Target, a bacterial phosphocarrier protein: MESRVSFLSTKMLTKEVTIINKLGLHARASAKLTRLANQFQSEVWLTRNGRKVNAKSIMGVMTLAANKGSIIEIEVAGIDEFEALQALTTLINDHFGEGE

Starting minibinder, 93 residues: PERDRLDDFEEKIMAEASEILKKALEKGATPKEIEKIVEKIIKKARKRMKKKGYSEEYFKEMREVIIRQAENMQKRHKEKREREEGGEGEENQ

Computed backbone of the complex, before any changes:
């Protein structure tokens, strides 16, 4: 099988996460997610139900309409890609700091 | 596929690898020392993935992700030190 070395620079790291906070990706959660994503040099994209948005845009994130129980896919690419993925996964799994 | 999808188990492997590499870089590990550390990380990851039922082909993909992370961390560390040594910490300059 051909090595993927020739395409590694374009490959994105991805992870599927479930929205678990009570209010989902409402304005405050979306702002927290966007603010965190903007701390990283990597591209960050979110996909839900085939809709893909830039995680660094609060308006983009809000258009996902991701309620509690929604499954989203995080895609990252860049020099700090794993750190971005890990931070975003942690924020989501911590209920966006909302306590529930 | 054009992307590497991580499940929770694989993310834990990557988080552990990243922490080990971060500490080594902060202590001034040489490129050769980093290579040795990466080889140990990969060997441990292979054992853990085999126990979980992952195929050898899937492990080879995970290996490439680990290597890419190590290269990214080394590059970021080098650039940060060069920026700091290149004159950003000036006093009366």
């Amino acid at each position: 099988m051909e090595s993927r070395v020739s395409f590694l620079s374009t490959k994105m790291l991805t992870k599927e996460v479930t929205i678990i906070n009570k209010l989902g990706l409402h304005a405050r959660a979306s702002a927290k997610l966007t603010r965190l994503a903007n701390q990283f040099q990597s591209e960050v994209w979110l996909t839900r139900n085939g809709r893909k948005v830039n995680a660094k845009s609060i308006m983009g994130v809000m258009t996902l309409a991701a309620n509690k129980g929604s499954i989203i896919e995080i895609e990252v690419a860049g020099i700090d890609e794993f750190e971005a993925l890990q931070a975003l996964t942690t924020l989501i799994n911590d209920h966006f700091g909302e306590g529930e | 596929p054009e992307r590497d999808r991580l499940d929770d188990f694989e993310e834990k492997i990557m988080a552990e690898a990243s922490e080990i590499l971060k500490k080594a870089l902060e202590k001034g590990a040489t490129p050769k020392e980093i290579e040795k550390i990466v080889e140990k990380i990969i060997k441990k990851a292979r054992k853990r993935m085999k126990k979980k039922g992952y195929s050898e082909e899937y492990f080879k993909e995970m290996r490439e992700v680990i290597i890419r992370q190590a290269e990214n961390m080394q590059k970021r560390h080098k650039e940060k030190r060069e920026r700091e040594e290149g004159g950003e910490g000036e006093e009366n300059q």

The site spanned a target strand, M12 to E16, with K11 just before it, and a nearby loop and helix, I79 to E83. The binder paired its short N-terminal strand with the target strand and set its first and third helices around target F82. All structures and effects on binding were computed by a predictive model, not measured. Each step mutated the baseline, the best binder up to that point.

Step 1 was R5L/N72S. R5, on the binder strand, had formed a salt bridge with target E16, and N72, in the third helix, had rested against target I79. For this variant, we expected binding to be much weaker than the baseline's. No reliable complex emerged. Losing the charge pair or shortening the side chain beside I79 could each have been responsible.

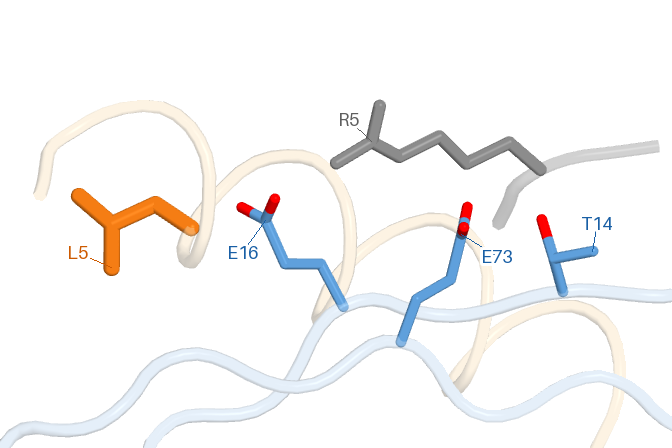
R5L overlaid on the baseline pose, with the old side chain in gray, the new one in orange and target T14, E16 and E73 in blue. Here and below, any dashes link polar atoms that lie close in one sampled model; the text follows the consensus of the predictions, so the two can differ.

Step 2 was M14V/R68Y. M14, in the first helix, had touched target F82, while R68, in the third, had made a salt bridge with target E81. The pair was a large predicted loss for binding. The binder could not be placed with confidence, perhaps because tyrosine lacked the charge to pair with E81, or valine the reach to cover F82.

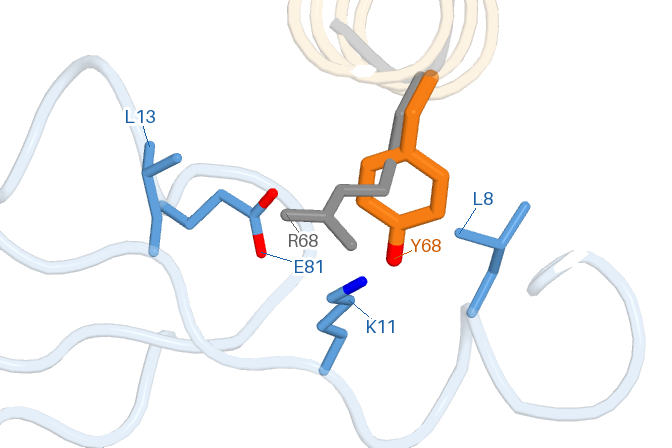
R68Y overlaid on the baseline pose, near target L8, K11, L13 and E81.

Step 3 was D4V/R68L. D4, on the binder strand, had formed a salt bridge with target K11 and backbone hydrogen bonds with target M12 and T14. R68 had paired with target E81. Modelled binding strength seemed far lower than for the baseline, and the pose was uncertain. Two salt-bridging side chains went at once, so their effects could not be separated.

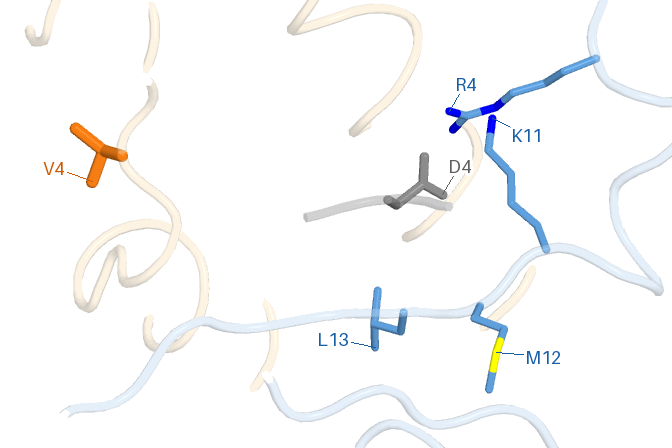
D4V overlaid on the baseline pose, near target R4, K11, M12 and L13.

Step 4 was L6F/A15K. L6, in the loop after the binder strand, had nestled against target L13 and F82, and A15, in the first helix, had also touched F82. Introducing both was predicted to leave binding about intact, and the baseline stayed. F6 kept the backbone bond to target T14 and met target L13, K15 and L85, while the new lysine lay against F82. Position 6 apparently had room for a larger hydrophobe.

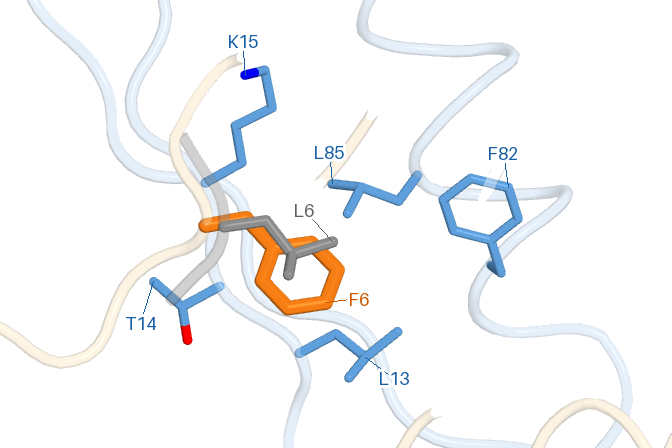
L6F among target L13, T14, K15, F82 and L85.

Step 5 was R3E/E64L. R3, on the strand, had leaned on target T14, while E64, in the third helix, had no consistent partner on the target. Our model estimated that the pair sharply diminished binding. It gave no dependable pose. A glutamate near target E73 and E75 may have been repelled, though an effect of E64L could not be excluded.

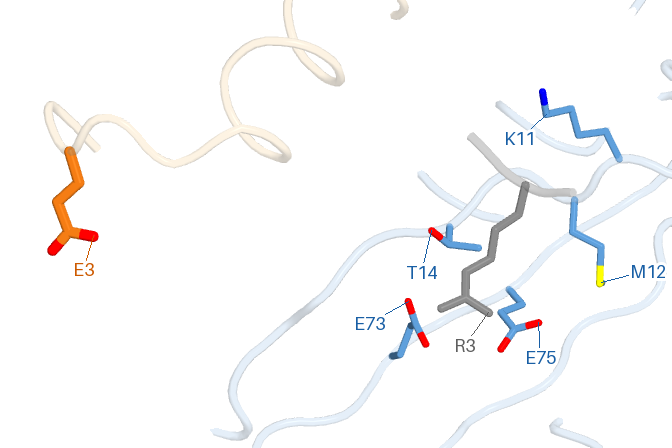
R3E overlaid on the baseline pose, near target T14, E73 and E75.

Step 6 was N72H, at a third-helix position that had touched target I79. We expected this variant to bind much more weakly than the baseline. Its placement was unresolved, so the contacts offered no explanation. Possibly asparagine's small amide fitted against the target loop in a way that a ring could not.

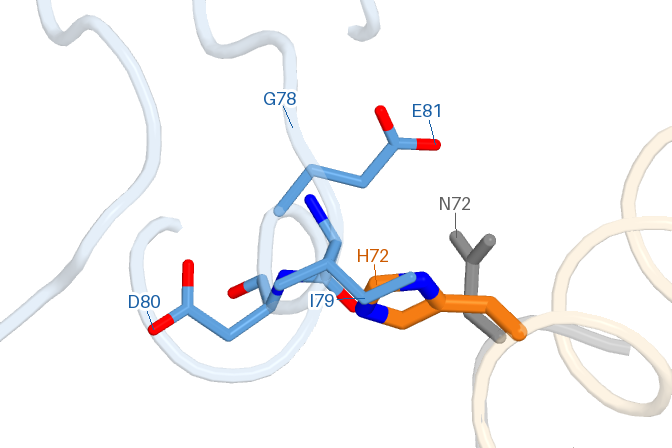
N72H overlaid on the baseline pose, near target G78, I79, D80 and E81.

Step 7 was K75I, one helical turn further on, where lysine had also touched target I79. K75I was a predicted gain for binding and became the baseline. I75 kept that contact, and an uncharged, hydrophobic side chain probably suited I79 better. Elsewhere, binder E2 replaced D4 in packing against target K11, and binder R3 gained a salt bridge with target E75.

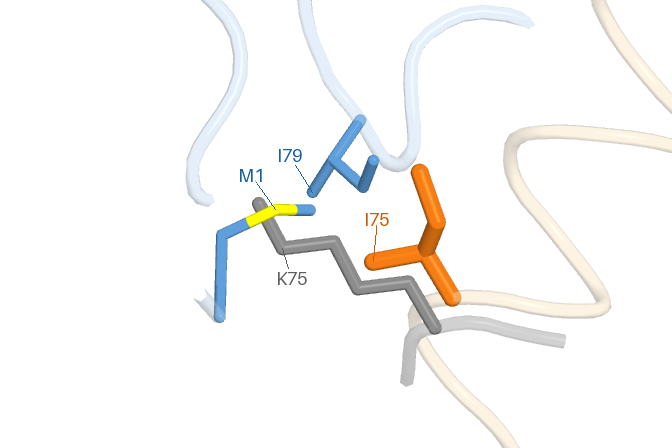
K75I with target M1 and I79.

Step 8 was R5N/Q69R. R5 had bridged to target E16 and E73. Q69, in the third helix, had touched target F82 and hydrogen-bonded to E83. Computed binding strength seemed far below the baseline's. No trustworthy pose resulted. Neutral asparagine could not make the salt bridges, and arginine may have crowded F82, but neither mutation was tested alone.

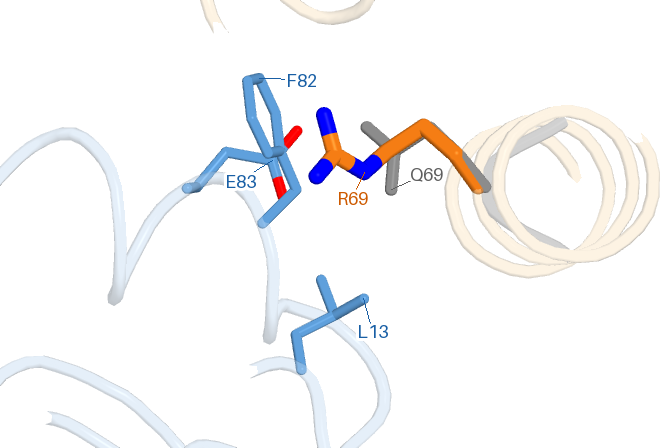
Q69R overlaid on the baseline pose, near target L13, F82 and E83.

Step 9 was D7K, in the loop before the first helix, where aspartate had only grazed target K15. Introducing it was predicted to lower binding greatly. The complex was poorly defined, and so faint a contact did not explain the loss. Repulsion between the new lysine and target K15 was one possibility.

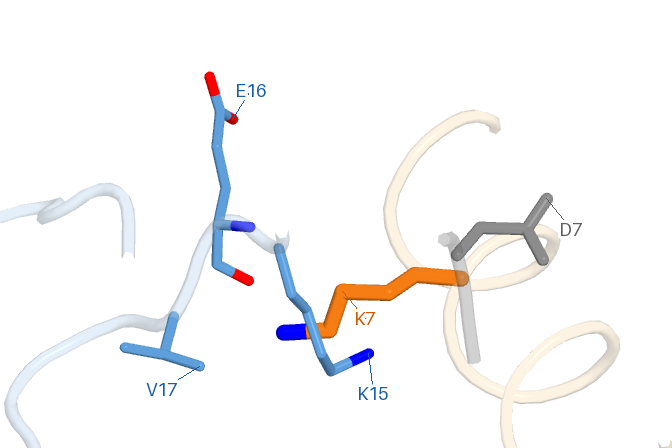
D7K overlaid on the baseline pose, near target K15, E16 and V17.

Step 10 was E11F/S18T, both in the first helix. E11 had lain against target K15 and F82, forming a salt bridge with the lysine, and S18 had just brushed F82. Our model estimated that the pair boosted binding, and both joined K75I in the baseline. F11 gave up the salt bridge but still touched K15 and F82, and also reached target L85, Q86 and T89. T18 settled against F82. Broader packing along the target helix likely outweighed the lost charge pair, though each mutation's share was unknown.

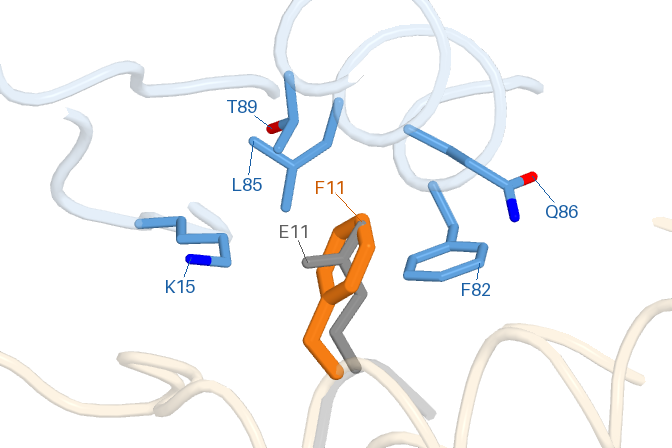
E11F among target K15, F82, L85, Q86 and T89.

Step 11 was R68V, replacing the third-helix arginine that had paired with target E81. For this variant, we expected far weaker binding than the baseline's. The binder adopted a different pose, with V68 against target A31 and R35, away from the original site. Together with steps 2 and 3, this suggested that the salt bridge helped hold the binder in position.

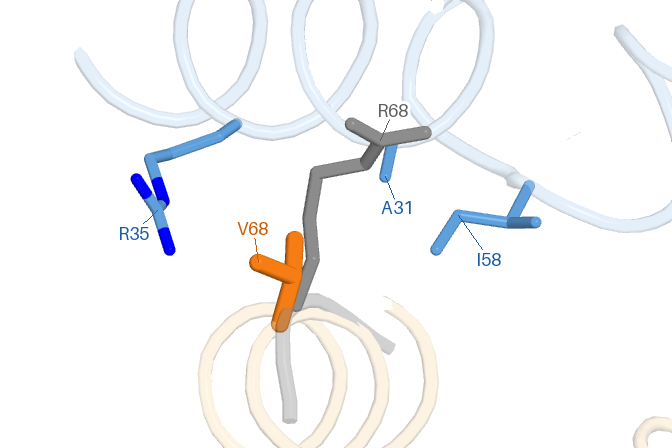
R68V near target A31, R35 and I58, with the baseline binder overlaid on the variant's pose.

Step 12 was R76Y. This third-helix arginine had touched target I79 and D80, hydrogen-bonded to the I79 backbone and formed a salt bridge with target E83. R76Y was roughly binding-neutral in the prediction and was not kept. Y76 retained only the packing against I79, where its ring may have compensated for the lost polar contacts.

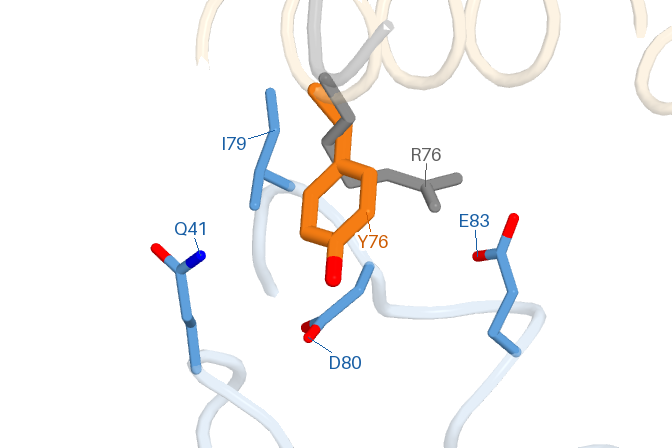
R76Y with target Q41, I79, D80 and E83.

Step 13 was M73R, in the third helix, where methionine had made only glancing contact with target E83. Predicted binding strength seemed much lower than for the baseline. R73 formed a salt bridge with E83 and binder R3 packed against target E75, but the pose shifted and binder Q69 lost its hydrogen bond to E83. The added charge pair appeared to disturb a better existing arrangement.

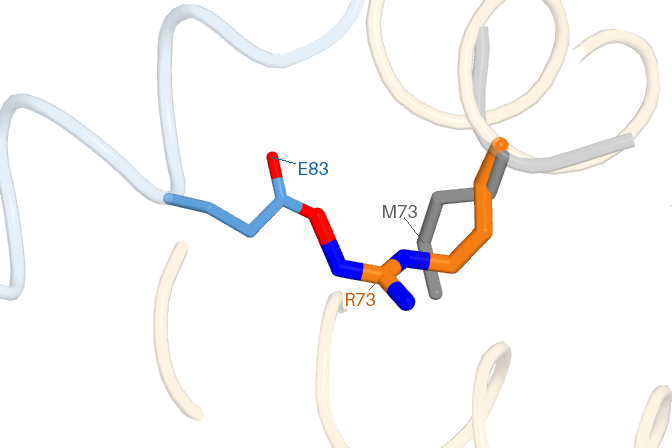
M73R with target E83.

Step 14 was R5K/M14W. R5 had paired with target E16 and E73, and M14 had rested on target F82. Introducing the two was expected to lower binding steeply. No clear pose emerged, although the charge was preserved. Lysine may have lacked arginine's reach across both glutamates, or tryptophan may have been too bulky beside F82.

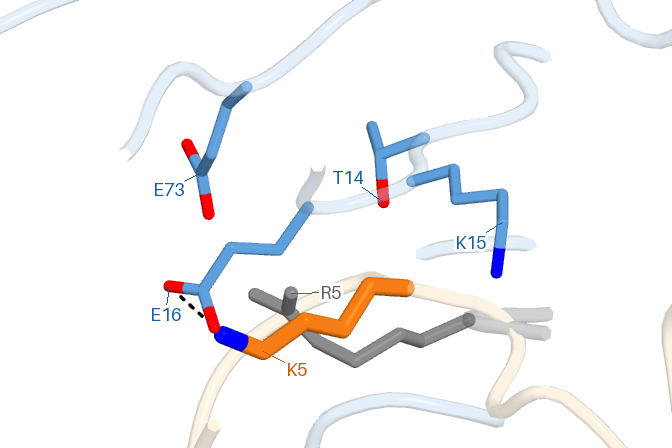
R5K overlaid on the baseline pose, near target T14, K15, E16 and E73.

Step 15 was I75Y, where isoleucine had sat against target I79. Our model estimated that it did not appreciably change binding, so I75 stayed. Y75 touched the same residue, suggesting that nonpolar surface mattered more here than exact shape.

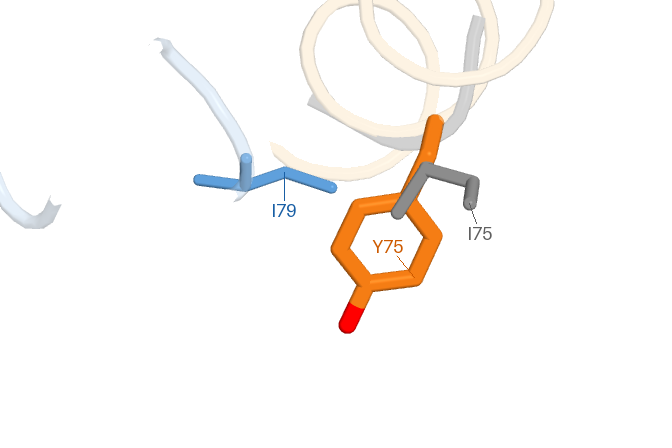
I75Y with target I79.

Step 16 was L6H. The loop leucine had contacted target L13 and F82 and made a backbone hydrogen bond with target T14. We expected this variant's binding to be much weaker than the baseline's. H6 held no lasting contact, and the pose shifted. Binder D4 lost its bonds to target K11 and T14, and binder R5 its salt bridge to target E73. A hydrophobe at position 6 probably anchored the neighboring strand, a role that polar histidine could not fill.

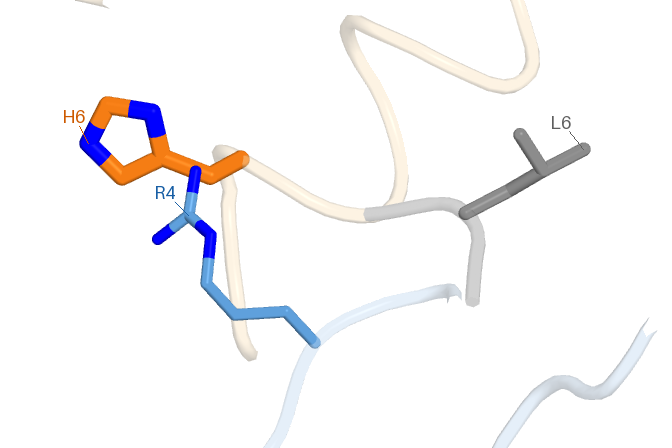
L6H near target R4, with the baseline binder overlaid on the variant's pose.

Step 17 was D4V alone. D4 had formed a salt bridge with target K11 and a backbone hydrogen bond with target T14. D4V was a computed gain for binding and entered the baseline. V4 lay against K11 and made backbone bonds with both target M12 and T14, although binder L6 lost contact with target L13. Valine favors strand geometry and may have steadied the pairing. This pointed to R68L as the likelier problem in step 3, though the baseline had changed since then.

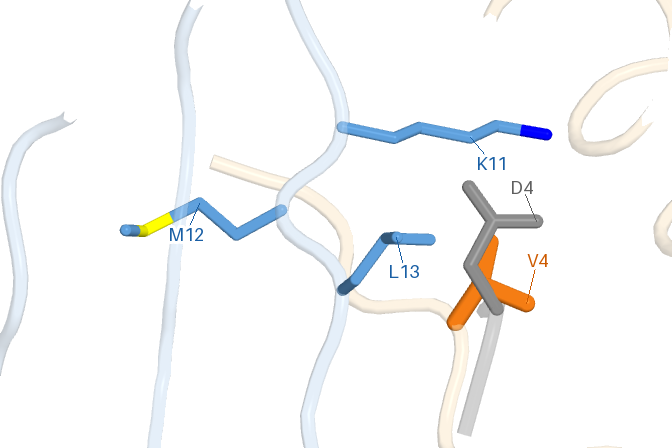
D4V with target K11, M12 and L13.

Step 18 was P1S/L6H. The N-terminal P1 had touched target M12, while L6 had contacted target F82 and bonded to the backbone of target T14. Modelled binding strength seemed far lower than for the baseline. Neither new residue kept a stable contact with the target. Given step 16, L6H could have accounted for the drop, leaving the effect of P1S unclear.

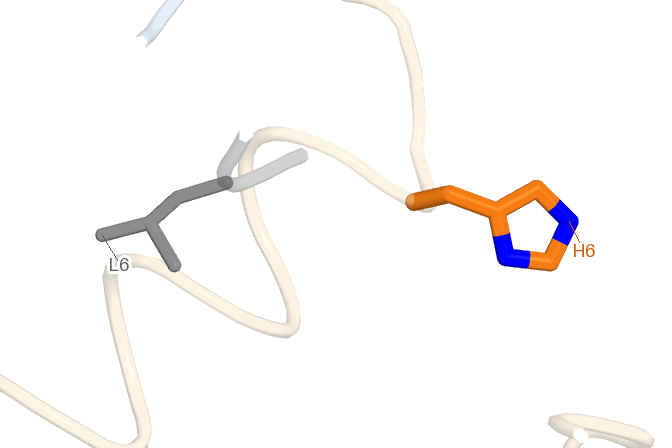
L6H, with the baseline binder overlaid on the variant's pose and no target residue close enough to draw.

The best design was D4V/E11F/S18T/K75I, predicted to bind far better than the start: PERVRLDDFEFKIMAEATEILKKALEKGATPKEIEKIVEKIIKKARKRMKKKGYSEEYFKEMREVIIRQAENMQIRHKEKREREEGGEGEENQ

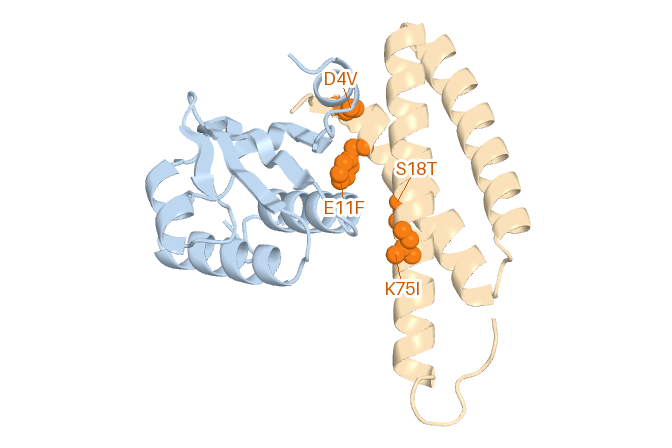
The whole final complex, with the target in pale blue, the binder in pale orange and the side chains that differ from the start as orange spheres.

Overall, the predictions favored a binder strand paired with target M12 and T14, with valine at binder position 4 and arginines at 3 and 5 facing target E75, E16 and E73. They also favored largely nonpolar cover over target F82, from binder L6, F11, M14, A15 and T18, with F11 extending along the target helix. Position 6 appeared to need a hydrophobe, either leucine or phenylalanine. In the third helix, the preferred set was R68 for target E81, Q69 for target E83, and N72 plus isoleucine or tyrosine at 75 for target I79. Position 76 accepted arginine or tyrosine.

The predictions argued against histidine at binder positions 6 or 72, lysine at 7, arginine at 73 and giving up R68. Substitutions at 3, 5, 14 and 69 also fared poorly, but were tested only in pairs. Salt bridges were best judged individually: those from binder positions 4, 11 and 76 could be traded for packing, whereas every variant that gave up the arginine facing target E81 was predicted to bind far more weakly.